# Substitutions at a nanobody interface with a putative single-stranded DNA binding protein

## The starting design

The starting design was a 123-residue nanobody (VHH) that sat against strands of a putative single-stranded DNA binding protein from Corallinophycidae.

Target sequence: MNICLLTARVIESPKRIFHNNQYLTEFTISFPHLKKKLCCTTVICSGKMSQEAFDLYYLGDYIILEGRLLIKKSPNQKFKLVIKIINLHPAHIFINKW

Starting nanobody: QVQLVESGGGLVQAGGSLRLSCAASGATSSLKFMTWFRQAPGKEREFVAAVYRSSGYTTYLPSVKGRFTISRDNAKNTVYLQMSSLKPEDTAVYYCGGKEGNGFFDDSDFDYWGQGTQVTVSS

Backbone model:
Amino acid sequence: MNICLLTARVIESPKRIFHNNQYLTEFTISFPHLKKKLCCTTVICSGKMSQEAFDLYYLGDYIILEGRLLIKKSPNQKFKLVIKIINLHPAHIFINKW
Amino acid sequence: QVQLVESGGGLVQAGGSLRLSCAASGATSSLKFMTWFRQAPGKEREFVAAVYRSSGYTTYLPSVKGRFTISRDNAKNTVYLQMSSLKPEDTAVYYCGGKEGNGFFDDSDFDYWGQGTQVTVSS
């Protein structure tokens, strides 16, 4: 099973991209890593979630996401994390903001 | 290839201010983040601040939040760190880092580094 659950912050506004005859919504998130370090990665929404993500989420928002982890290897041998969103919710966490 | 050059370090009294600059040259369109790290003697290099070059989004080490401000001038390919209310604990070599992609904000995951600039805060 490849499923993750994260509390994250939107650090790049959602944008629509057109791919394979459908619109996707793409944005960048940050989330805490070990030792209070931050990680950032790309998330992608498709289907019905695509329009909701574009319409309802903004730069600076805290979110709760459920997604699948994708690891892509670029030609220069660097690994790239991407998260494909299954579910997306607003977060009401105001303590220890990043 | 990207080259990073820091400037603006020096000696300052506690409570004082300094502005650090990091000029980027070369293939700078590949940079997604520009950051400041610092390293005090006997300590690990630690993240201080980052700016996402496209959106201007910023993030800070909690202990400097409210005292330090990272900013960018995309036309000059330059990032600044305005440091105020400086404390002796801020004494360190400050490094500019450049990061091409998403990932971790730790020193092992950065693509380019400057030479560093010394900041010394006297009591």

Residues are numbered sequentially along each chain, not by an antibody scheme. All structures were modelled, and effects on binding were predicted from those models rather than measured.

In CDR3, Gly103 and Phe105 formed main-chain hydrogen bonds with target Cys40 and Leu38, respectively, while Asn102, Phe104 and Asp106 made side-chain contacts nearby. Phe33 of CDR1 lay against target Ile11 and Cys40, and CDR2 covered target Arg9, Ile11, Glu12 and Leu38. Each step was made from, and compared with, the best design so far, termed the reference.

## The CDR3 backbone and the CDR2 surface

In step 1, G103F was predicted to be deleterious. Glycine had paired with the backbone of target Cys40, and with phenylalanine the nanobody could not be placed reliably. The close approach of the two chains may have left no room for a ring.

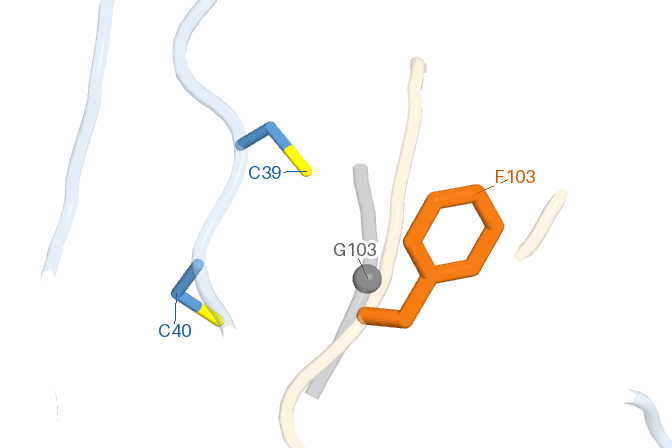
G103F overlaid on the earlier pose, with the old residue in gray, the new side chain in orange and target Cys39 and Cys40 in blue. The close-ups each come from a single predicted structure, whose polar contacts are dashed; the text goes by what most predictions agree on, which may be fewer bonds.

Step 2, G103L, was also computed to be unfavorable. The pairing with target Cys40 again gave way to an uncertain pose, suggesting that an aliphatic side chain crowded this spot too.

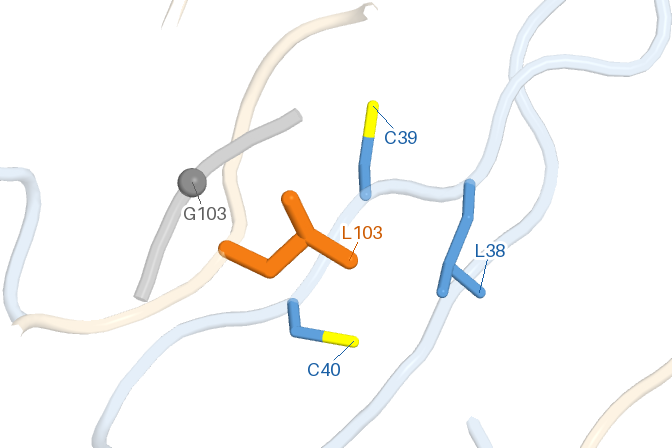
G103L beside target Leu38, Cys39 and Cys40.

In step 3, Y57L was predicted to be beneficial, and the variant became the reference. Leucine kept the tyrosine's contacts with target Arg9 and Ile11 and added Gly60. Binder Lys32 gained a salt bridge to target Glu12, the backbone of binder Thr58 hydrogen-bonded to target Arg9, and binder Tyr52 moved from target Glu12 to Ile11. The smaller nonpolar side chain may have let CDR2 settle more closely.

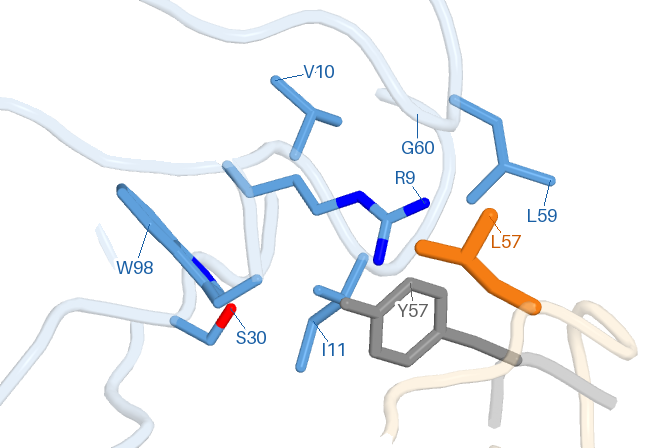
Y57L among target Arg9, Ile11, Leu59 and Gly60.

D106R, in step 4, was computed to be strongly unfavorable. The CDR3 aspartate had rested against target Lys37, whereas the arginine variant yielded no dependable complex. Repulsion between neighboring positive charges was a plausible cause.

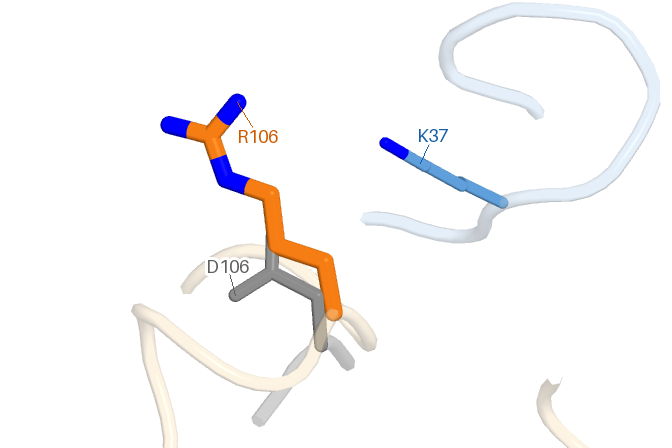
D106R next to target Lys37.

Step 5 combined T59D and F105L and was predicted to be deleterious. In CDR2, Asp59 retained contact with target Leu38 and formed a salt bridge with target Arg9. In CDR3, Leu105 preserved the main-chain bond and the contacts with target Leu38 and Cys40. Placing a carboxylate against a nonpolar residue may have cost more than the salt bridge returned, but the two substitutions were not separated.

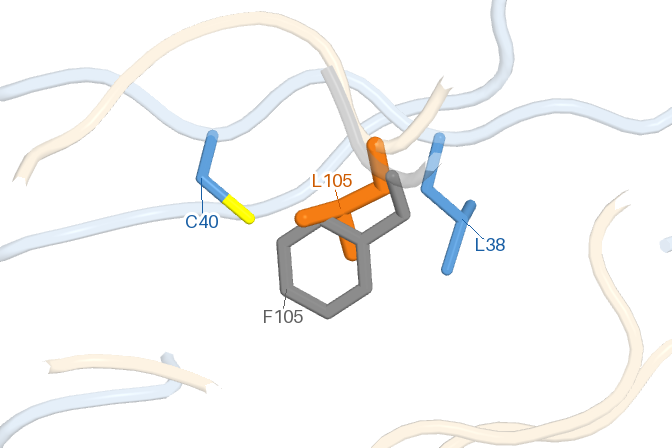
F105L against target Leu38 and Cys40.

For step 6, G103V was computed to be unfavorable. The backbone bond to target Cys40 disappeared and the nanobody shifted, bringing valine against target Thr41 and Lys80. Framework Glu46 and Phe47 engaged target Lys36, while CDR2 lost hydrogen bonds to target Ile11 and Glu12. Even a small branched side chain appeared to disturb the pairing.

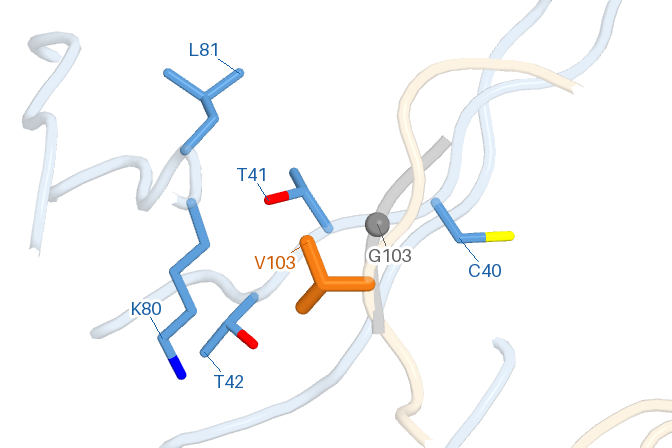
G103V near target Cys40, Thr41 and Lys80, with the old binder overlaid on the new pose.

In step 7, L57E was predicted to be strongly deleterious. Leucine had touched target Arg9, Ile11 and Gly60, and its replacement left the binding mode unresolved. Despite the nearby arginine, this patch seemed to prefer nonpolar packing to a complementary charge.

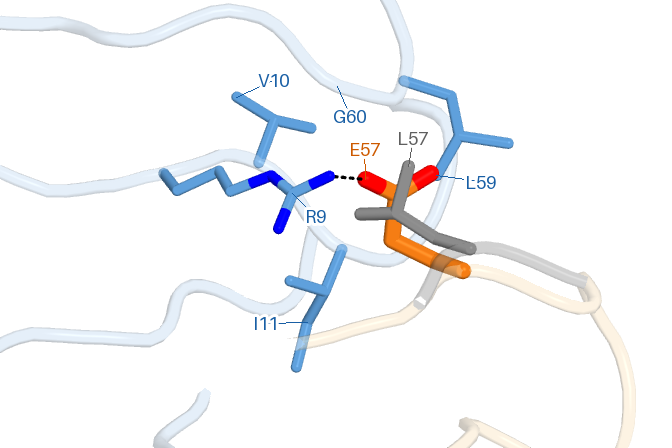
L57E near target Arg9, Ile11 and Gly60.

Step 8, T59Y, was computed to be unfavorable. Tyrosine maintained the threonine's contact with target Leu38 and also reached Trp98, so the contacts alone did not explain the result.

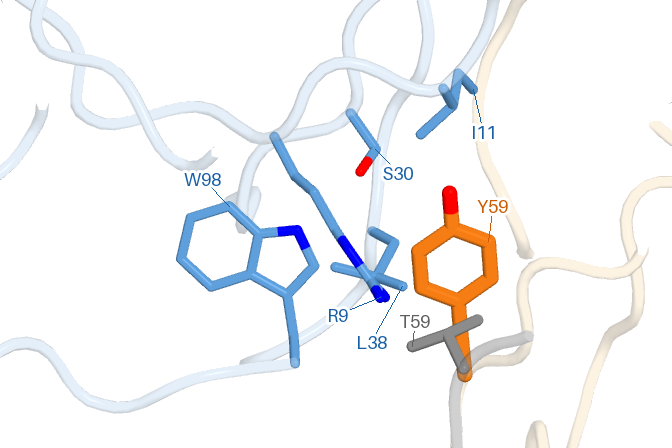
T59Y with target Ile11, Leu38 and Trp98.

G103M, in step 9, was predicted to be strongly deleterious. No reliable arrangement replaced the pairing with target Cys40, implying that a flexible side chain did not relieve the crowding.

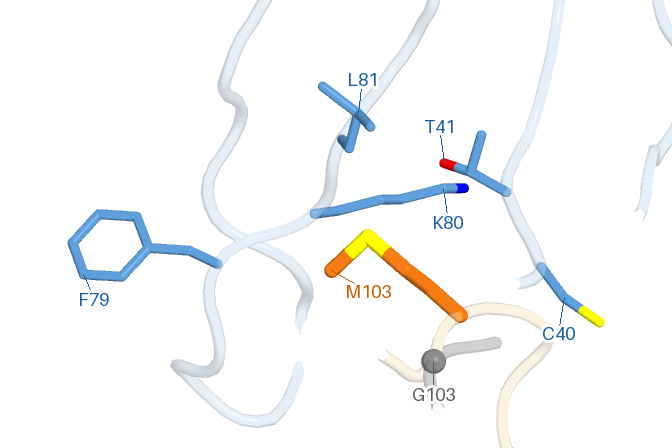
G103M near target Cys40, Thr41 and Lys80.

## CDR1 and the loops around target Ile11 and Cys40

In step 10, F33M was computed to be strongly unfavorable. The CDR1 phenylalanine had spanned target Ile11 and Cys40, and with methionine the nanobody's position became uncertain. Hydrophobicity alone seemed insufficient without the flat, rigid ring.

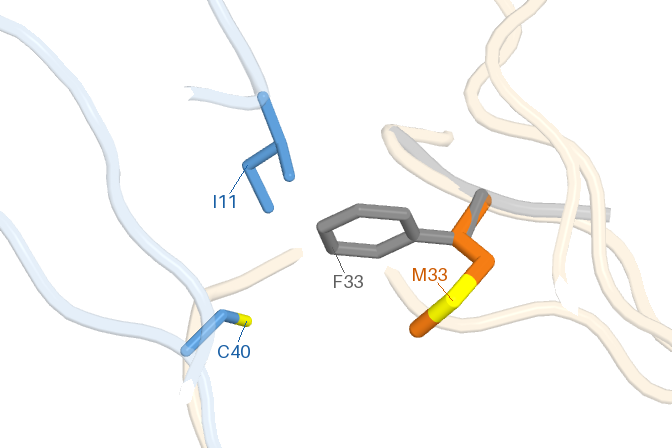
F33M beside target Ile11 and Cys40.

Step 11, L57A, was predicted to be deleterious. Alanine still touched target Ile11 but no longer met Arg9 or Gly60, probably because a methyl group was too short to cover the patch.

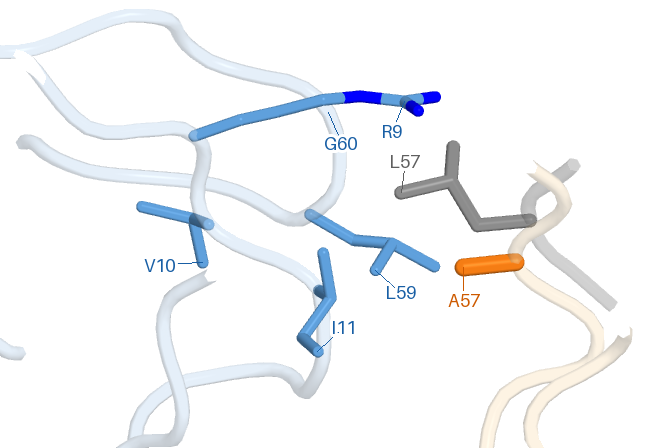
L57A with target Arg9, Ile11 and Gly60.

F33Q and T58F, made together in step 12, were computed to be strongly unfavorable. Binder Phe33 had contacted target Ile11 and Cys40, and the Thr58 backbone had bonded to target Arg9. The variant could not be positioned with confidence. Loss of the ring was a possible cause, as in step 10, although added bulk at position 58 could also have contributed.

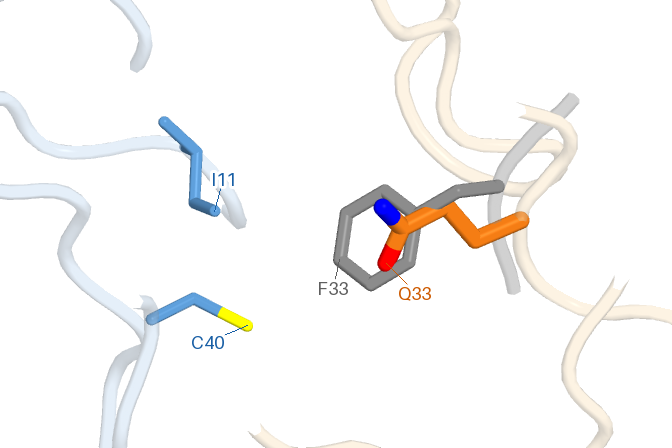
F33Q next to target Ile11 and Cys40.

In step 13, F33Y was predicted to be neutral, and the reference kept phenylalanine. Tyrosine made the same contacts with target Ile11 and Cys40, supporting the inference that the ring mattered and the hydroxyl added little.

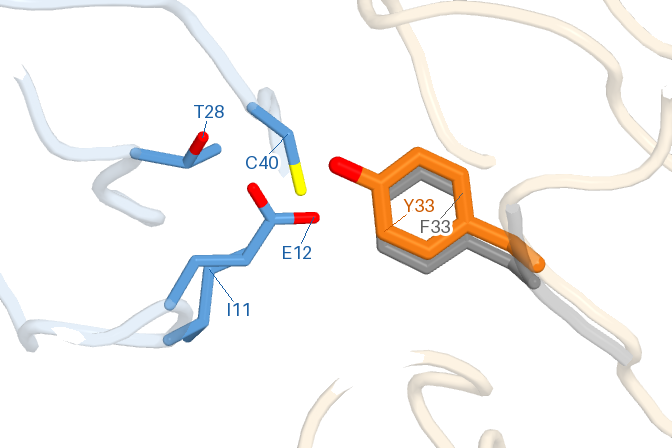
F33Y among target Ile11, Glu12, Thr28 and Cys40.

Step 14, L57D, was computed to be strongly unfavorable. In place of leucine's fit against target Arg9, Ile11 and Gly60, there was no well-defined interface. As with glutamate, the cost of stripping water from a carboxylate offered an explanation.

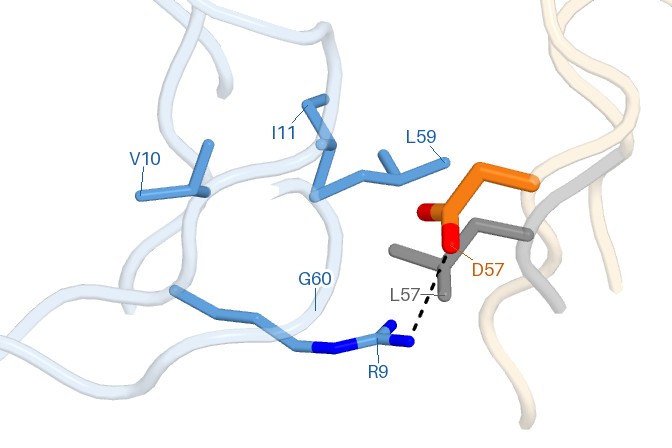
L57D beside target Arg9, Ile11 and Gly60.

Step 15 paired S54Y with G103W and was predicted to be strongly deleterious. Serine had hydrogen-bonded to target Glu12 and glycine to target Cys40, but the variant had no trustworthy placement. This matched the other replacements of binder Gly103, though the share due to S54Y remained unknown.

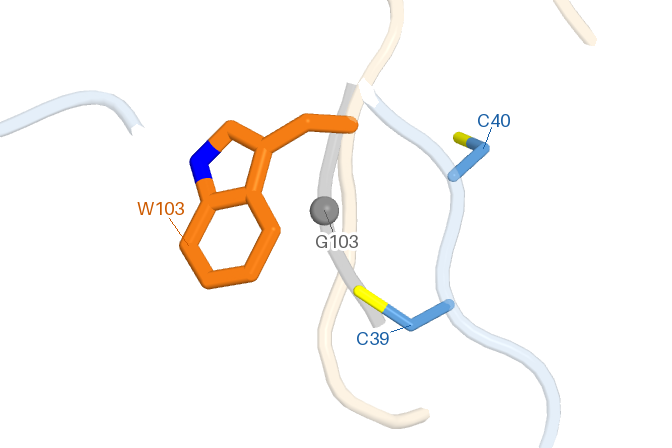
G103W overlaid on the earlier pose, beside target Cys39 and Cys40.

Y52H, in step 16, was predicted to be neutral and was not retained. Tyrosine had lain against target Ile11, whereas histidine contacted and hydrogen-bonded to Glu12. Binder Thr59 reached target Trp98, but binder Ser54 and Ser55 lost their bonds to target Glu12 and Ile11. Gains and losses apparently balanced.

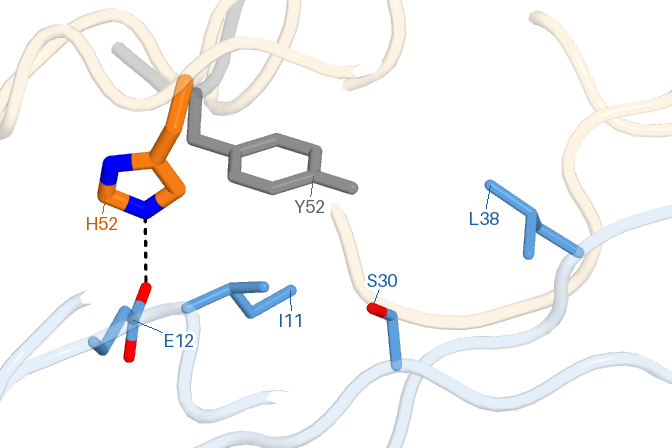
Y52H near target Ile11 and Glu12.

## The target strand from Leu38 to Thr42

In step 17, T59M with F105L was computed to be favorable, and both substitutions joined Y57L in the reference. Methionine extended the threonine's contact with target Leu38 to Ile11 and Trp98, while leucine preserved the phenylalanine's interactions with target Leu38 and Cys40. Framework Phe47 met target Leu38, and binder Tyr52 regained target Glu12. The binder gave up the Lys32 salt bridge, the Leu57 contact with target Gly60 and the Asn102 hydrogen bond to target Thr42.

Because step 5 also contained F105L, methionine was favored over aspartate at position 59. A flexible nonpolar chain may have fitted there better than a charge or a rigid tyrosine ring. Whether F105L itself helped was not established.

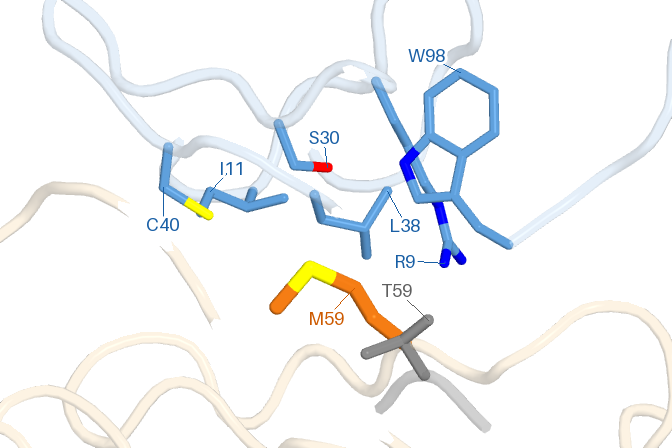
T59M among target Ile11, Leu38 and Trp98.

Step 18, N102L, was predicted to be strongly beneficial and was carried into the reference. Leucine kept the contacts with target Cys40 and Thr41 and added Thr28, while binder Asp106 gained a hydrogen bond to target His33. The asparagine had already lost its bond to target Thr42, so the substitution plausibly exchanged an unsatisfied amide for useful nonpolar surface.

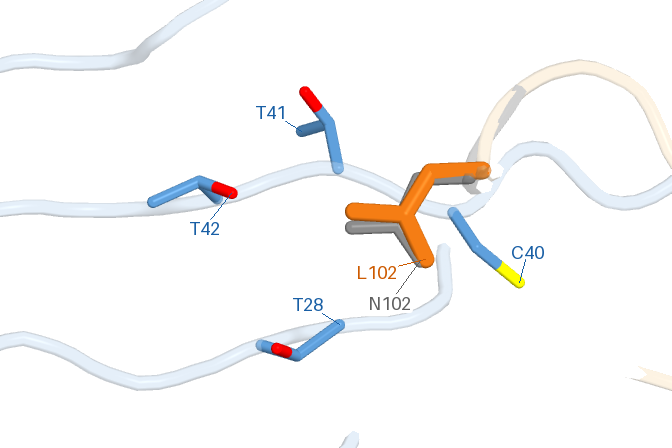
N102L with target Thr28, Cys40, Thr41 and Thr42.

In step 19, L102V was computed to be strongly unfavorable. Valine remained against target Cys40 and Thr41 but fell short of Thr28, and the bond from binder Asp106 to target His33 was lost. Side-chain reach therefore seemed to matter along with hydrophobicity.

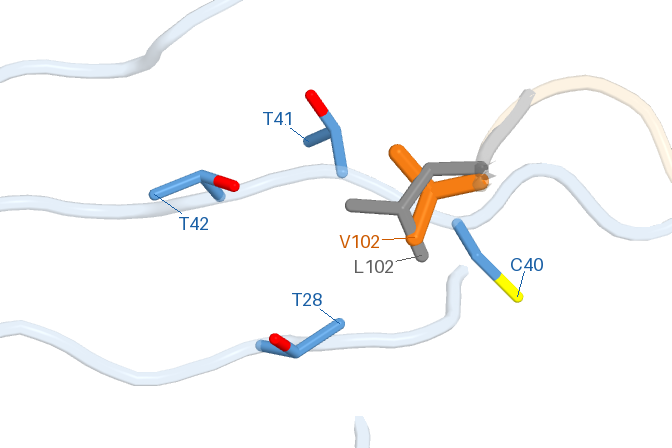
L102V with target Thr28, Cys40, Thr41 and Thr42.

## The complete interface

The best design came from step 18 and carried Y57L, T59M, N102L and F105L. It was computed to be far more favorable than the starting design, and its interface was modelled with confidence.

Final nanobody: QVQLVESGGGLVQAGGSLRLSCAASGATSSLKFMTWFRQAPGKEREFVAAVYRSSGLTMYLPSVKGRFTISRDNAKNTVYLQMSSLKPEDTAVYYCGGKEGLGFLDDSDFDYWGQGTQVTVSS

In this model, binder Ser55 and Leu57 also touched target Leu59. From the framework, Leu61 met target Lys36, and Lys65 hydrogen-bonded to target Tyr62 and the Trp98 backbone, although it lay near the like charge of target Arg9.

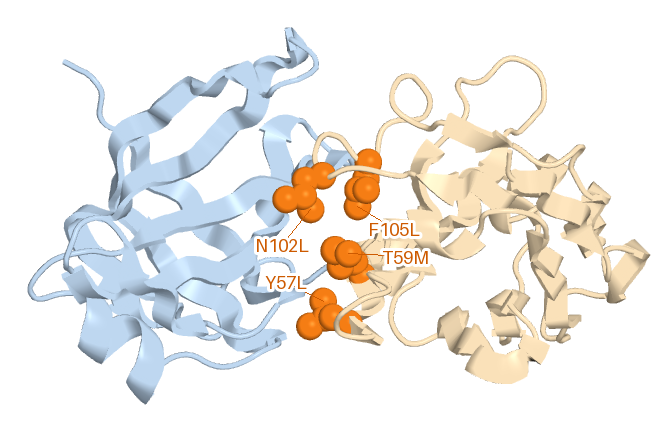
The final complex, with the target in pale blue, the binder in pale orange and side chains that differ from the start as orange spheres.

Overall, the predictions favored a binder whose CDR3 backbone paired with target Leu38 and Cys40, surrounded by nonpolar side chains of suitable shape. On the binder, this meant glycine at 103, an aromatic ring at 33, leucine at 57 against target Arg9 and Ile11, and leucine at 102 to reach target Thr28. Methionine at 59 and leucine at 105 were favored as a pair, and position 52 accepted tyrosine or histidine. The predictions argued against side chains at 103, acidic residues at 57, shortening the leucine at 57 or 102, removing the ring at 33, tyrosine at 59, and arginine at 106 beside target Lys37.